Designing a minibinder against DNA-deoxyinosine glycosylase

The target is DNA-deoxyinosine glycosylase from uncultured Campylobacter sp., or possibly one domain of it.

Target sequence: MNSFKYQKDDKQYETEFVKHPFNPVYDENSKILILGSFPPPSSEKHGFYYGHKNNNFWKNLAEILKSEILHDTPEAKREFLYKHKIALWDIIKSCVKKRGSSSDSDIILSSITPNDIPSLLQKAPNIKAIITTGNLASKIYKKHYEGFLRENCPLHICICSSSKRNQKRNFKDELEQTLKIITKSVKSYI

Starting binder: QYVNDKYSIPPSIGSKGKIWVAVFKGNNAEALDLKDAAKKLGISEKELKKIVKKMMIEEEKEKNQ

Here is the predicted structure of the unmutated complex.
Amino acid sequence: MNSFKYQKDDKQYETEFVKHPFNPVYDENSKILILGSFPPPSSEKHGFYYGHKNNNFWKNLAEILKSEILHDTPEAKREFLYKHKIALWDIIKSCVKKRGSSSDSDIILSSITPNDIPSLLQKAPNIKAIITTGNLASKIYKKHYEGFLRENCPLHICICSSSKRNQKRNFKDELEQTLKIITKSVKSYI
Amino acid sequence: QYVNDKYSIPPSIGSKGKIWVAVFKGNNAEALDLKDAAKKLGISEKELKKIVKKMMIEEEKEKNQ
Repeated sequence: MNSFKYQKDDKQYETEFVKHPFNPVYDENSKILILGSFPPPSSEKHGFYYGHKNNNFWKNLAEILKSEILHDTPEAKREFLYKHKIALWDIIKSCVKKRGSSSDSDIILSSITPNDIPSLLQKAPNIKAIITTGNLASKIYKKHYEGFLRENCPLHICICSSSKRNQKRNFKDELEQTLKIITKSVKSYI
Repeated sequence: QYVNDKYSIPPSIGSKGKIWVAVFKGNNAEALDLKDAAKKLGISEKELKKIVKKMMIEEEKEKNQ
């Protein structure tokens, strides 16, 4: 068991070391990368990104793009992403977190090993925009990959997390608006 | 499109008619509604609405030219 004792305030929590369970979804035609922080335990149980039946990520994306995902399978979701030239990953490769937590706030920040985003961008050189979802993914991206010092750095747009409900910010609205902004800013997009 | 020396704002209208703007710092941006954008830019929402309306009018004129 790869767990450790962790004290926060006056409480102890059991922690665990976790590795990102999914490969990135991309191909050479991908133009936009959607980049979260780390999947909750329910996504691994269901075998793909945003796989819990109560997560509206796939429904929202299909509605925004006015396109149907034909089956509720990882294969159909990958084909949908390829069709729309969208790549999908998370920025955390591994970390230590509170056992069983789905919350980014329970990740021990000093334990984070990020995924190799620069290598992905080399393999998918047509990615011209990166959408980070949630505060943690956005913070890590800016810290490690803020690109104004590099020629041809992708446009980076931060939006809220897909996992929050009844909050002031709306994930579907922000994703839809972000895709429109990217289209205005990148002529060769979809 | 440009509000001050540090930021630019390309406006957008959402599917429900709500105005959204991108607030840029370098190559990083946030897509925000007018209230949150005004707070981040340090100006009133009223002033931002005026700026965005002018931008949208000018954008429409350019498309018709």

All structures and binding effects here are model predictions, and experiments might show something different.

1. W20Q is predicted to leave the binder's hold on the target looser than that of the parent, meaning the best design so far, here the starting one. A large aromatic side chain in the binder's third strand becomes a smaller, polar amide. Neither design has a reliable docked position, so no particular contact can be blamed.

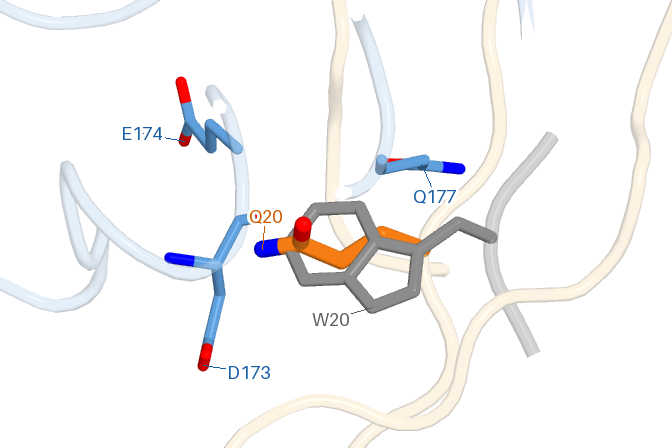
W20Q beside target Asp173, Glu174 and Gln177, with the old side chain gray, the new one orange and the target's residues blue. Only one of the repeated predictions is pictured each time, with dashes for its possible hydrogen bonds; only those that persist from model to model count as bonds in the text.

2. If F24M + L32M + D36E is tested, it should come out behind the parent. Flexible methionines replace an aromatic ring in the binder's third strand and a branched side chain in its fourth, while an acid in its first helix lengthens. Placement on the target stays uncertain, and the three effects cannot be separated.

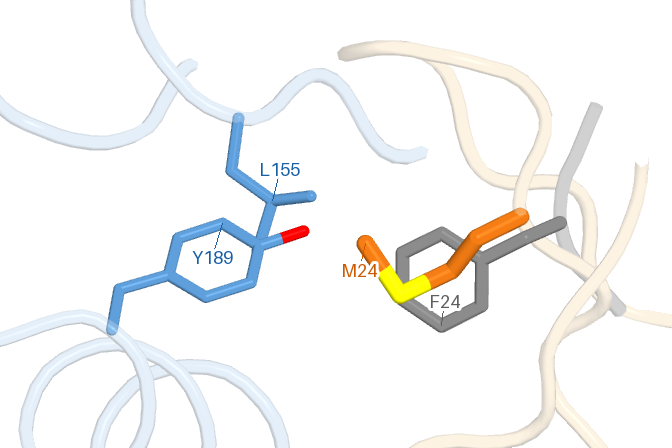
F24M with target Leu155 and Tyr189.

3. E30I weakens predicted binding. The binder's fourth strand trades a negative charge for a branched hydrocarbon. Isoleucine generally suits strands, but that preference does not give this variant a well-defined binding mode.

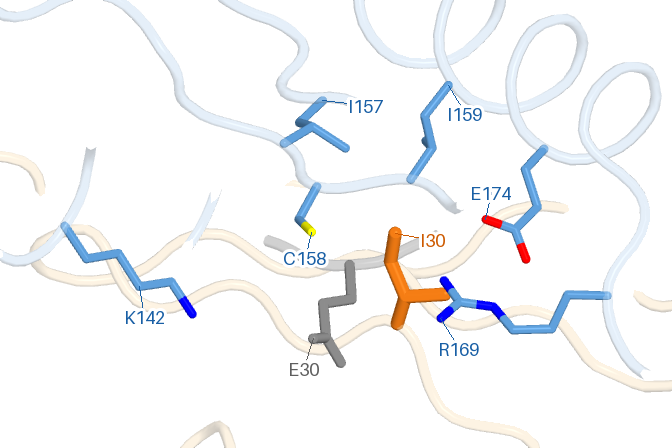
E30I with target Lys142, Ile157, Cys158 and Ile159 among the residues drawn.

4. Bearing the K35R substitution, the binder is expected to bind the target less strongly. Its first helix keeps a positive charge, now spread over a flat guanidinium group. There are no dependable contacts to explain the loss.

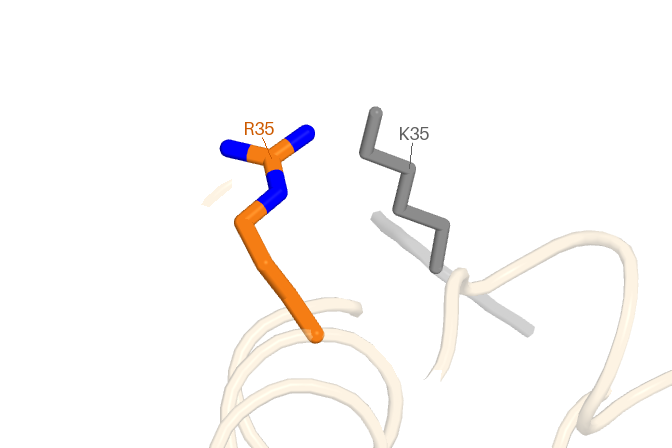
K35R, with the old binder laid onto the new pose and no target residue close enough to draw.

5. The modelled interaction made by the F24K + K35E + D36E variant loses strength against the parent. A charge replaces the aromatic ring in the binder's third strand, and its first helix becomes more acidic. Docking is still unresolved, and any of these mutations could be responsible.

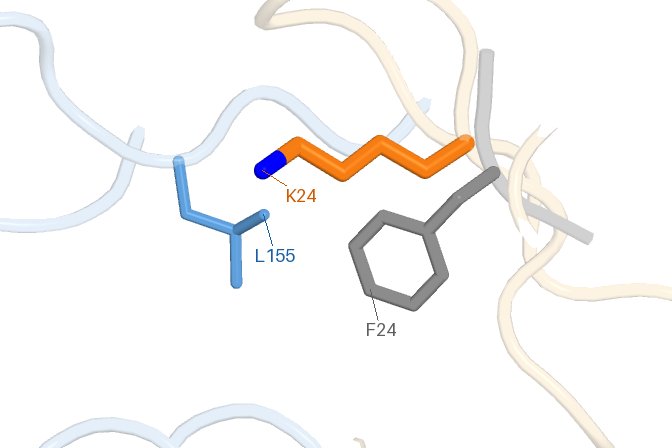
F24K with target Leu155.

6. Due to I13D + N27D + N28D, the predicted interaction is undermined. The binder gains negative charges in its second strand, a loop and the start of its fourth strand. Aspartate is generally a poor strand former, which may contribute, but no trustworthy interface is available to check this against.

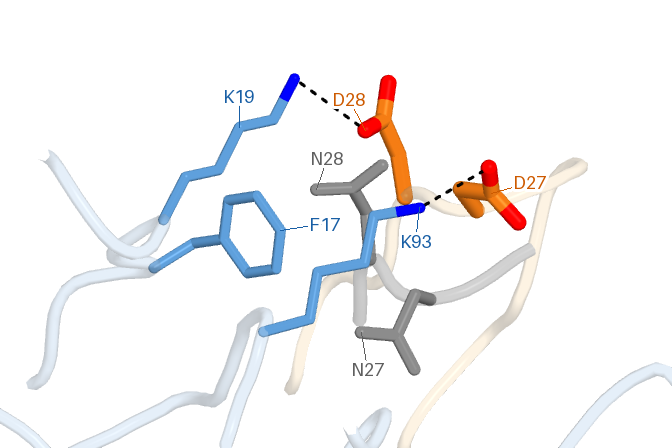
N27D and N28D near target Phe17, Lys19 and Lys93, with the old binder laid onto the new pose.

7. K39E leaves the binder's computed grip looser than the parent's. This reverses a charge in the binder's first helix. With the complex ill-defined before and after, the result cannot be read as repulsion from any specific target residue.

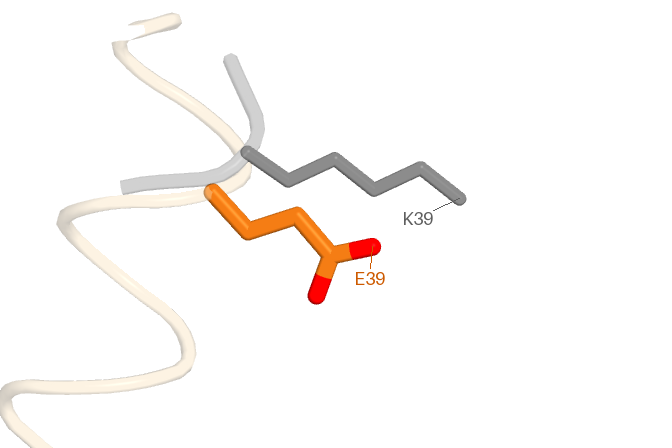
K39E, with the old binder laid onto the new pose and no target residue within drawing range.

8. If L32Y is tested, it is expected to fall behind the parent. A leucine in the binder's fourth strand becomes a bulkier ring with a hydroxyl group. The binder still finds no definite seat, so the cause is unknown.

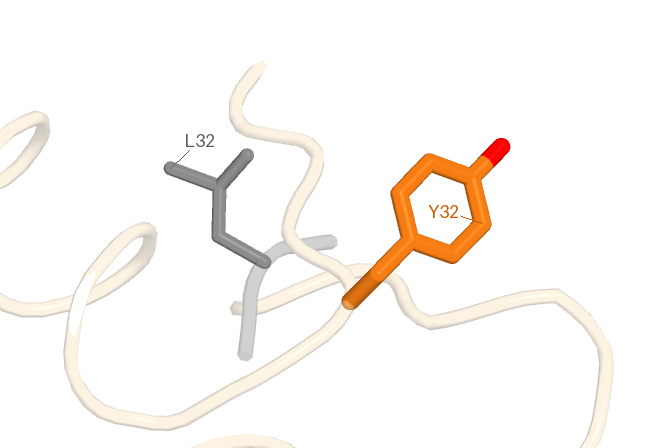
L32Y, with the old binder laid onto the new pose and no target residue near enough to show.

9. N28L weakens binding in the prediction. Leucine is close to asparagine in size, but its side chain cannot form hydrogen bonds. Whether that matters at the start of the binder's fourth strand is unclear, since neither design docks convincingly.

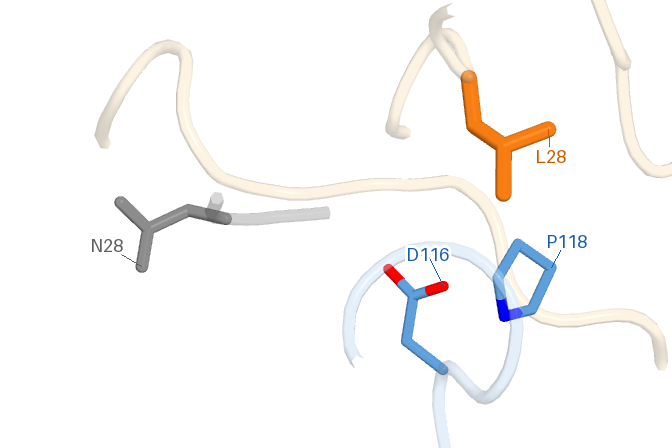
N28L near target Asp116 and Pro118, with the old binder laid onto the new pose.

10. Bearing G14Q + W20G + D36Y, the binder is predicted to bind with roughly unchanged strength. Its second strand gains a side chain, its third loses the tryptophan, and its first helix swaps an acid for a ring. A tie between two poorly placed designs says little about the value of Trp20, and the starting design remains the parent.

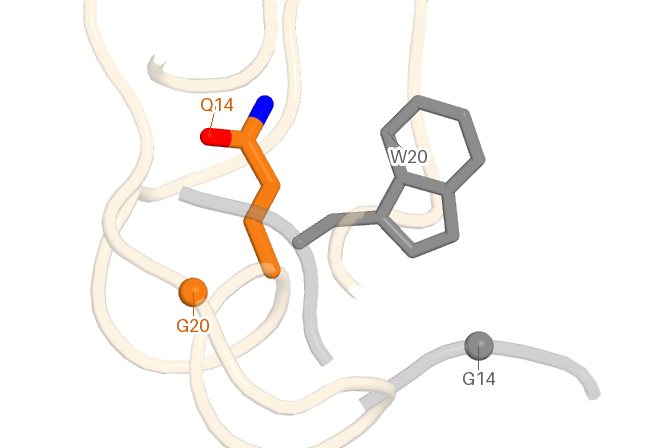
W20G and G14Q, with the old binder laid onto the new pose and no target residue close enough to draw.

11. The predicted interaction made by the S12T + N28T + A31I variant gains strength over the parent, and a defined complex appears. In the binder's fourth strand, Thr28 hydrogen-bonds to target Glu146 and rests against His156. Binder Ile31 packs against target Ile157 and Glu174, while its backbone hydrogen-bonds to Arg169 and to the backbone of Cys158. Thr12, in the binder's second strand, only grazes target Gln177. All three new residues are beta-branched and favor extended backbones, so they may help the binder pair with the target's strand. None can be credited alone, and all are carried forward in the new parent.

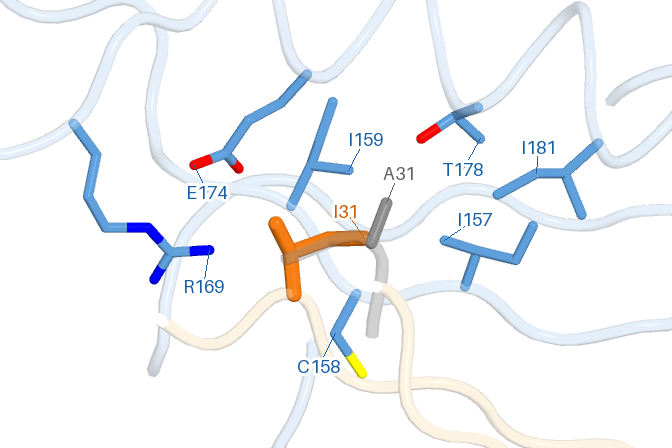
A31I with target Ile157, Cys158, Glu174, Thr178 and Ile181 among the residues drawn.

12. Due to A29P + E30Y + E59D, the modelled interaction is severely undermined, and the defined complex is lost. In the parent, binder Ala29 makes backbone hydrogen bonds with target His156 and Cys158 and lies against Ile157. Proline has no backbone NH to donate, so it plausibly breaks this strand pairing. Tyrosine also cannot keep the salt bridge from binder Glu30 to target Lys142, and Glu59, in the binder's second helix, is shortened where it just reached target Lys184. Proline is a natural suspect, but it is not tested alone.

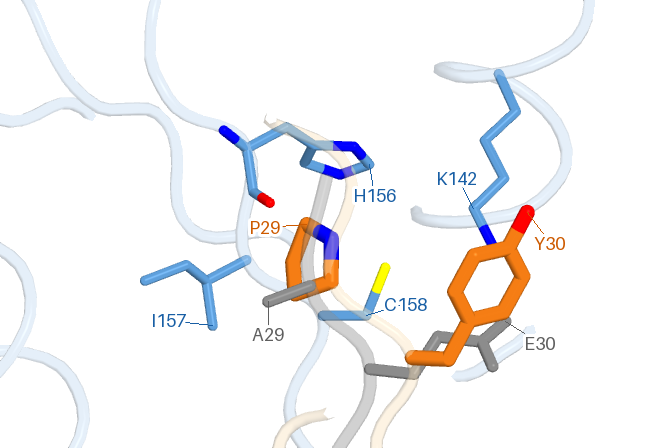
A29P and E30Y with target Lys142, His156, Ile157 and Cys158, the variant laid onto the earlier design's pose.

13. G14A + I31V + E59D leaves the predicted hold looser than the parent's, and the binder's placement becomes uncertain. Valine is still beta-branched, but it is a carbon smaller than Ile31 and may fill the space beside target Ile157 and Glu174 less well. Binder Gly14 and Glu59 had only marginal contact, with target Gln177 and Lys184 respectively, yet their mutations could also contribute.

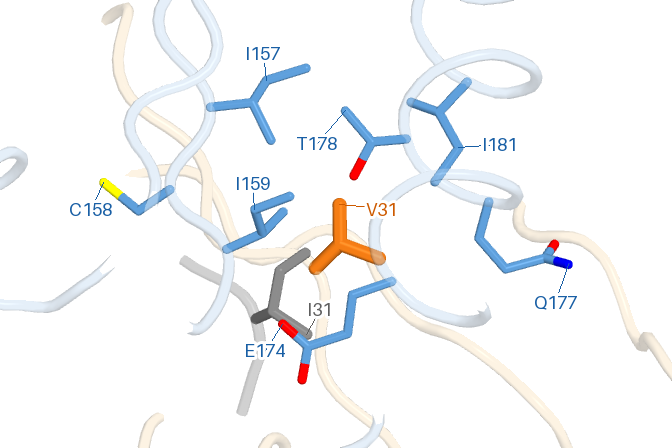
I31V with target Ile157, Glu174, Thr178 and Ile181 among the residues drawn.

14. If T12V + K18I + I31A is tested, it should trail the parent, and it has no reliable docked position. Binder Thr12 loses its hydroxyl near target Gln177, while Lys18, in the third strand, had no consistent target contact to lose. Alanine at position 31 removes most of the side chain that packed against target Ile157. This and the previous variant suggest that bulk matters there, although both carry other mutations.

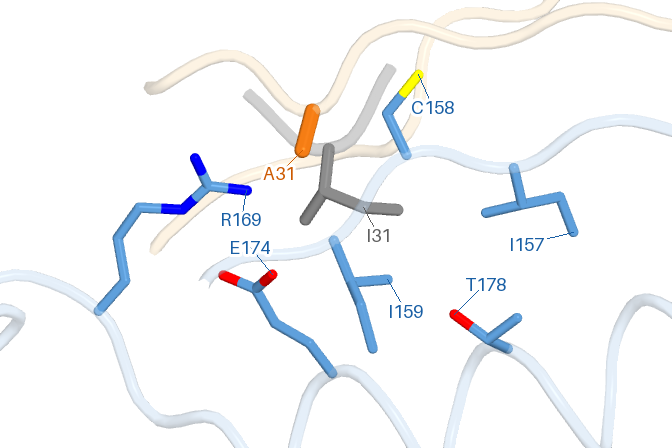
I31A with target Ile157, Cys158, Glu174 and Thr178 among those drawn, the variant laid onto the earlier design's pose.

15. P10D greatly improves predicted binding. Pro10, in the binder's second strand, made no lasting contact, whereas Asp10 forms a salt bridge with target Lys184 and packs against Ile181. Its neighbors engage too: the backbone of binder Pro11 hydrogen-bonds to target Lys184, and Thr12 now hydrogen-bonds to Gln177 and leans on Ile181. This single mutation probably works both by supplying a complementary charge and by freeing the backbone to settle against the target helix. The variant becomes the parent.

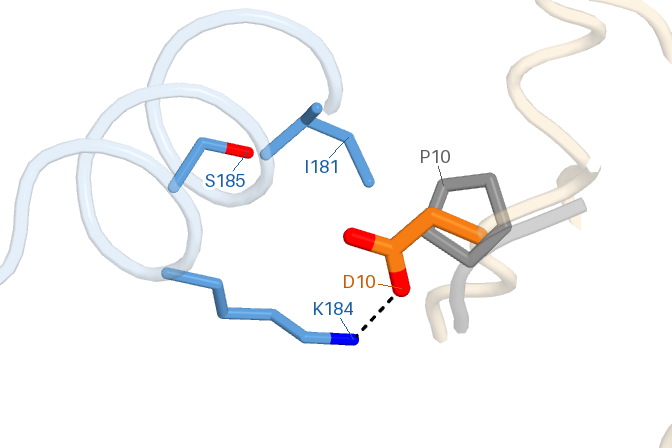
P10D with target Ile181, Lys184 and Ser185.

16. Bearing the F24L substitution, the binder is computed to bind less strongly. Phe24, in its third strand, packs against target Leu155, which the smaller leucine hardly reaches. Hydrophobic character alone seems insufficient, and the ring's size and shape probably matter. The parent keeps Phe24.

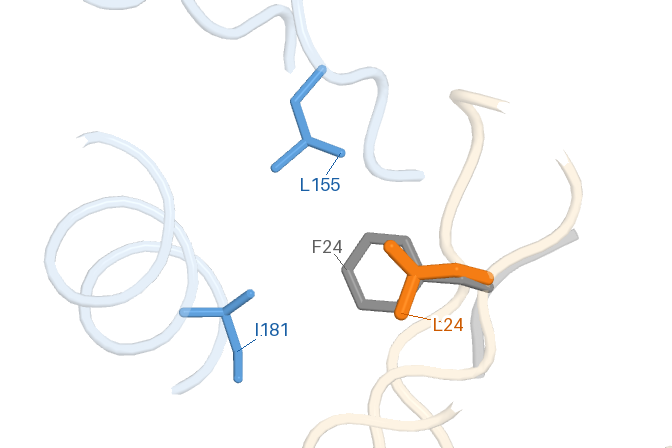
F24L with target Leu155 and Ile181.

17. The modelled interaction made by the P11Y variant gains strength over the parent. Binder Tyr11 keeps the backbone hydrogen bond to target Lys184 that proline made, and neighboring Asp10 now also packs against that lysine. The tyrosine ring has no evident contact of its own, so the gain may be indirect, with the second strand seating better once another proline is gone. This mutation is kept.

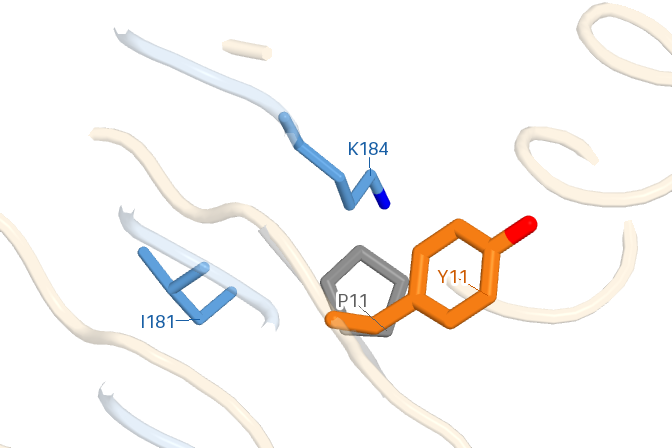
P11Y with target Ile181 and Lys184.

The best design overall carries P10D + P11Y + S12T + N28T + A31I. It is predicted to bind far better than the starting design, through a confidently modelled interface.

Final binder: QYVNDKYSIDYTIGSKGKIWVAVFKGNTAEILDLKDAAKKLGISEKELKKIVKKMMIEEEKEKNQ

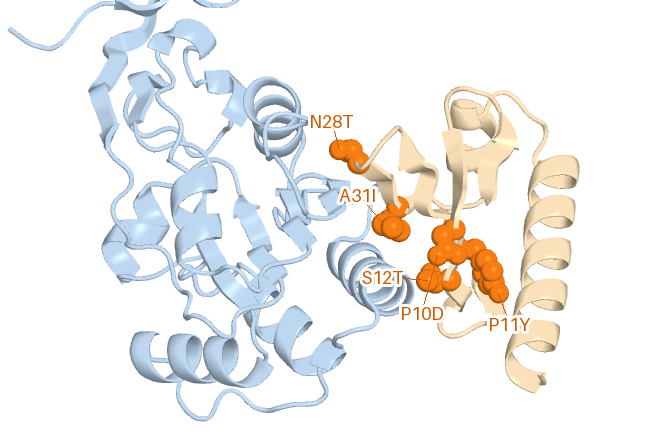
The whole final complex, with the target pale blue, the binder pale orange and the side chains that differ from the start as orange spheres.

The predictions favor a binder that both pairs with the target strand around His156 to Cys158 and covers the nearby helix from Asp173 to Lys184. Along the strand, binder Asn27 makes backbone hydrogen bonding with target His156, and Ala29 with His156 and Cys158. A small hydroxyl-bearing side chain suits binder position 28, where threonine hydrogen-bonds to target Glu146 and His156. Position 31 appears to need a full-sized branched hydrophobe, with isoleucine finally sitting against target Ile157, Thr178 and Ile181. Position 24 prefers phenylalanine over leucine against target Leu155.

Along the helix, the predictions favor an acid at binder position 10, which joins Glu59 in forming salt bridges with target Lys184. Binder Thr12 offers a hydrogen bond to target Gln177 and packs against Lys180 and Ile181, while the backbones of Tyr11 and Ile13 bond to Lys184 and Lys180 respectively. Binder Trp20 lies over target Asp173, Glu174 and Gln177, and Ala22 against Ile181, though neither is varied once the complex is defined.

The best-supported things to avoid are proline at binder positions 10 and 11 and a smaller side chain at 24. On the weaker evidence of combined mutations, the predictions also argue against proline at 29, trimming Ile31 and shortening Glu59.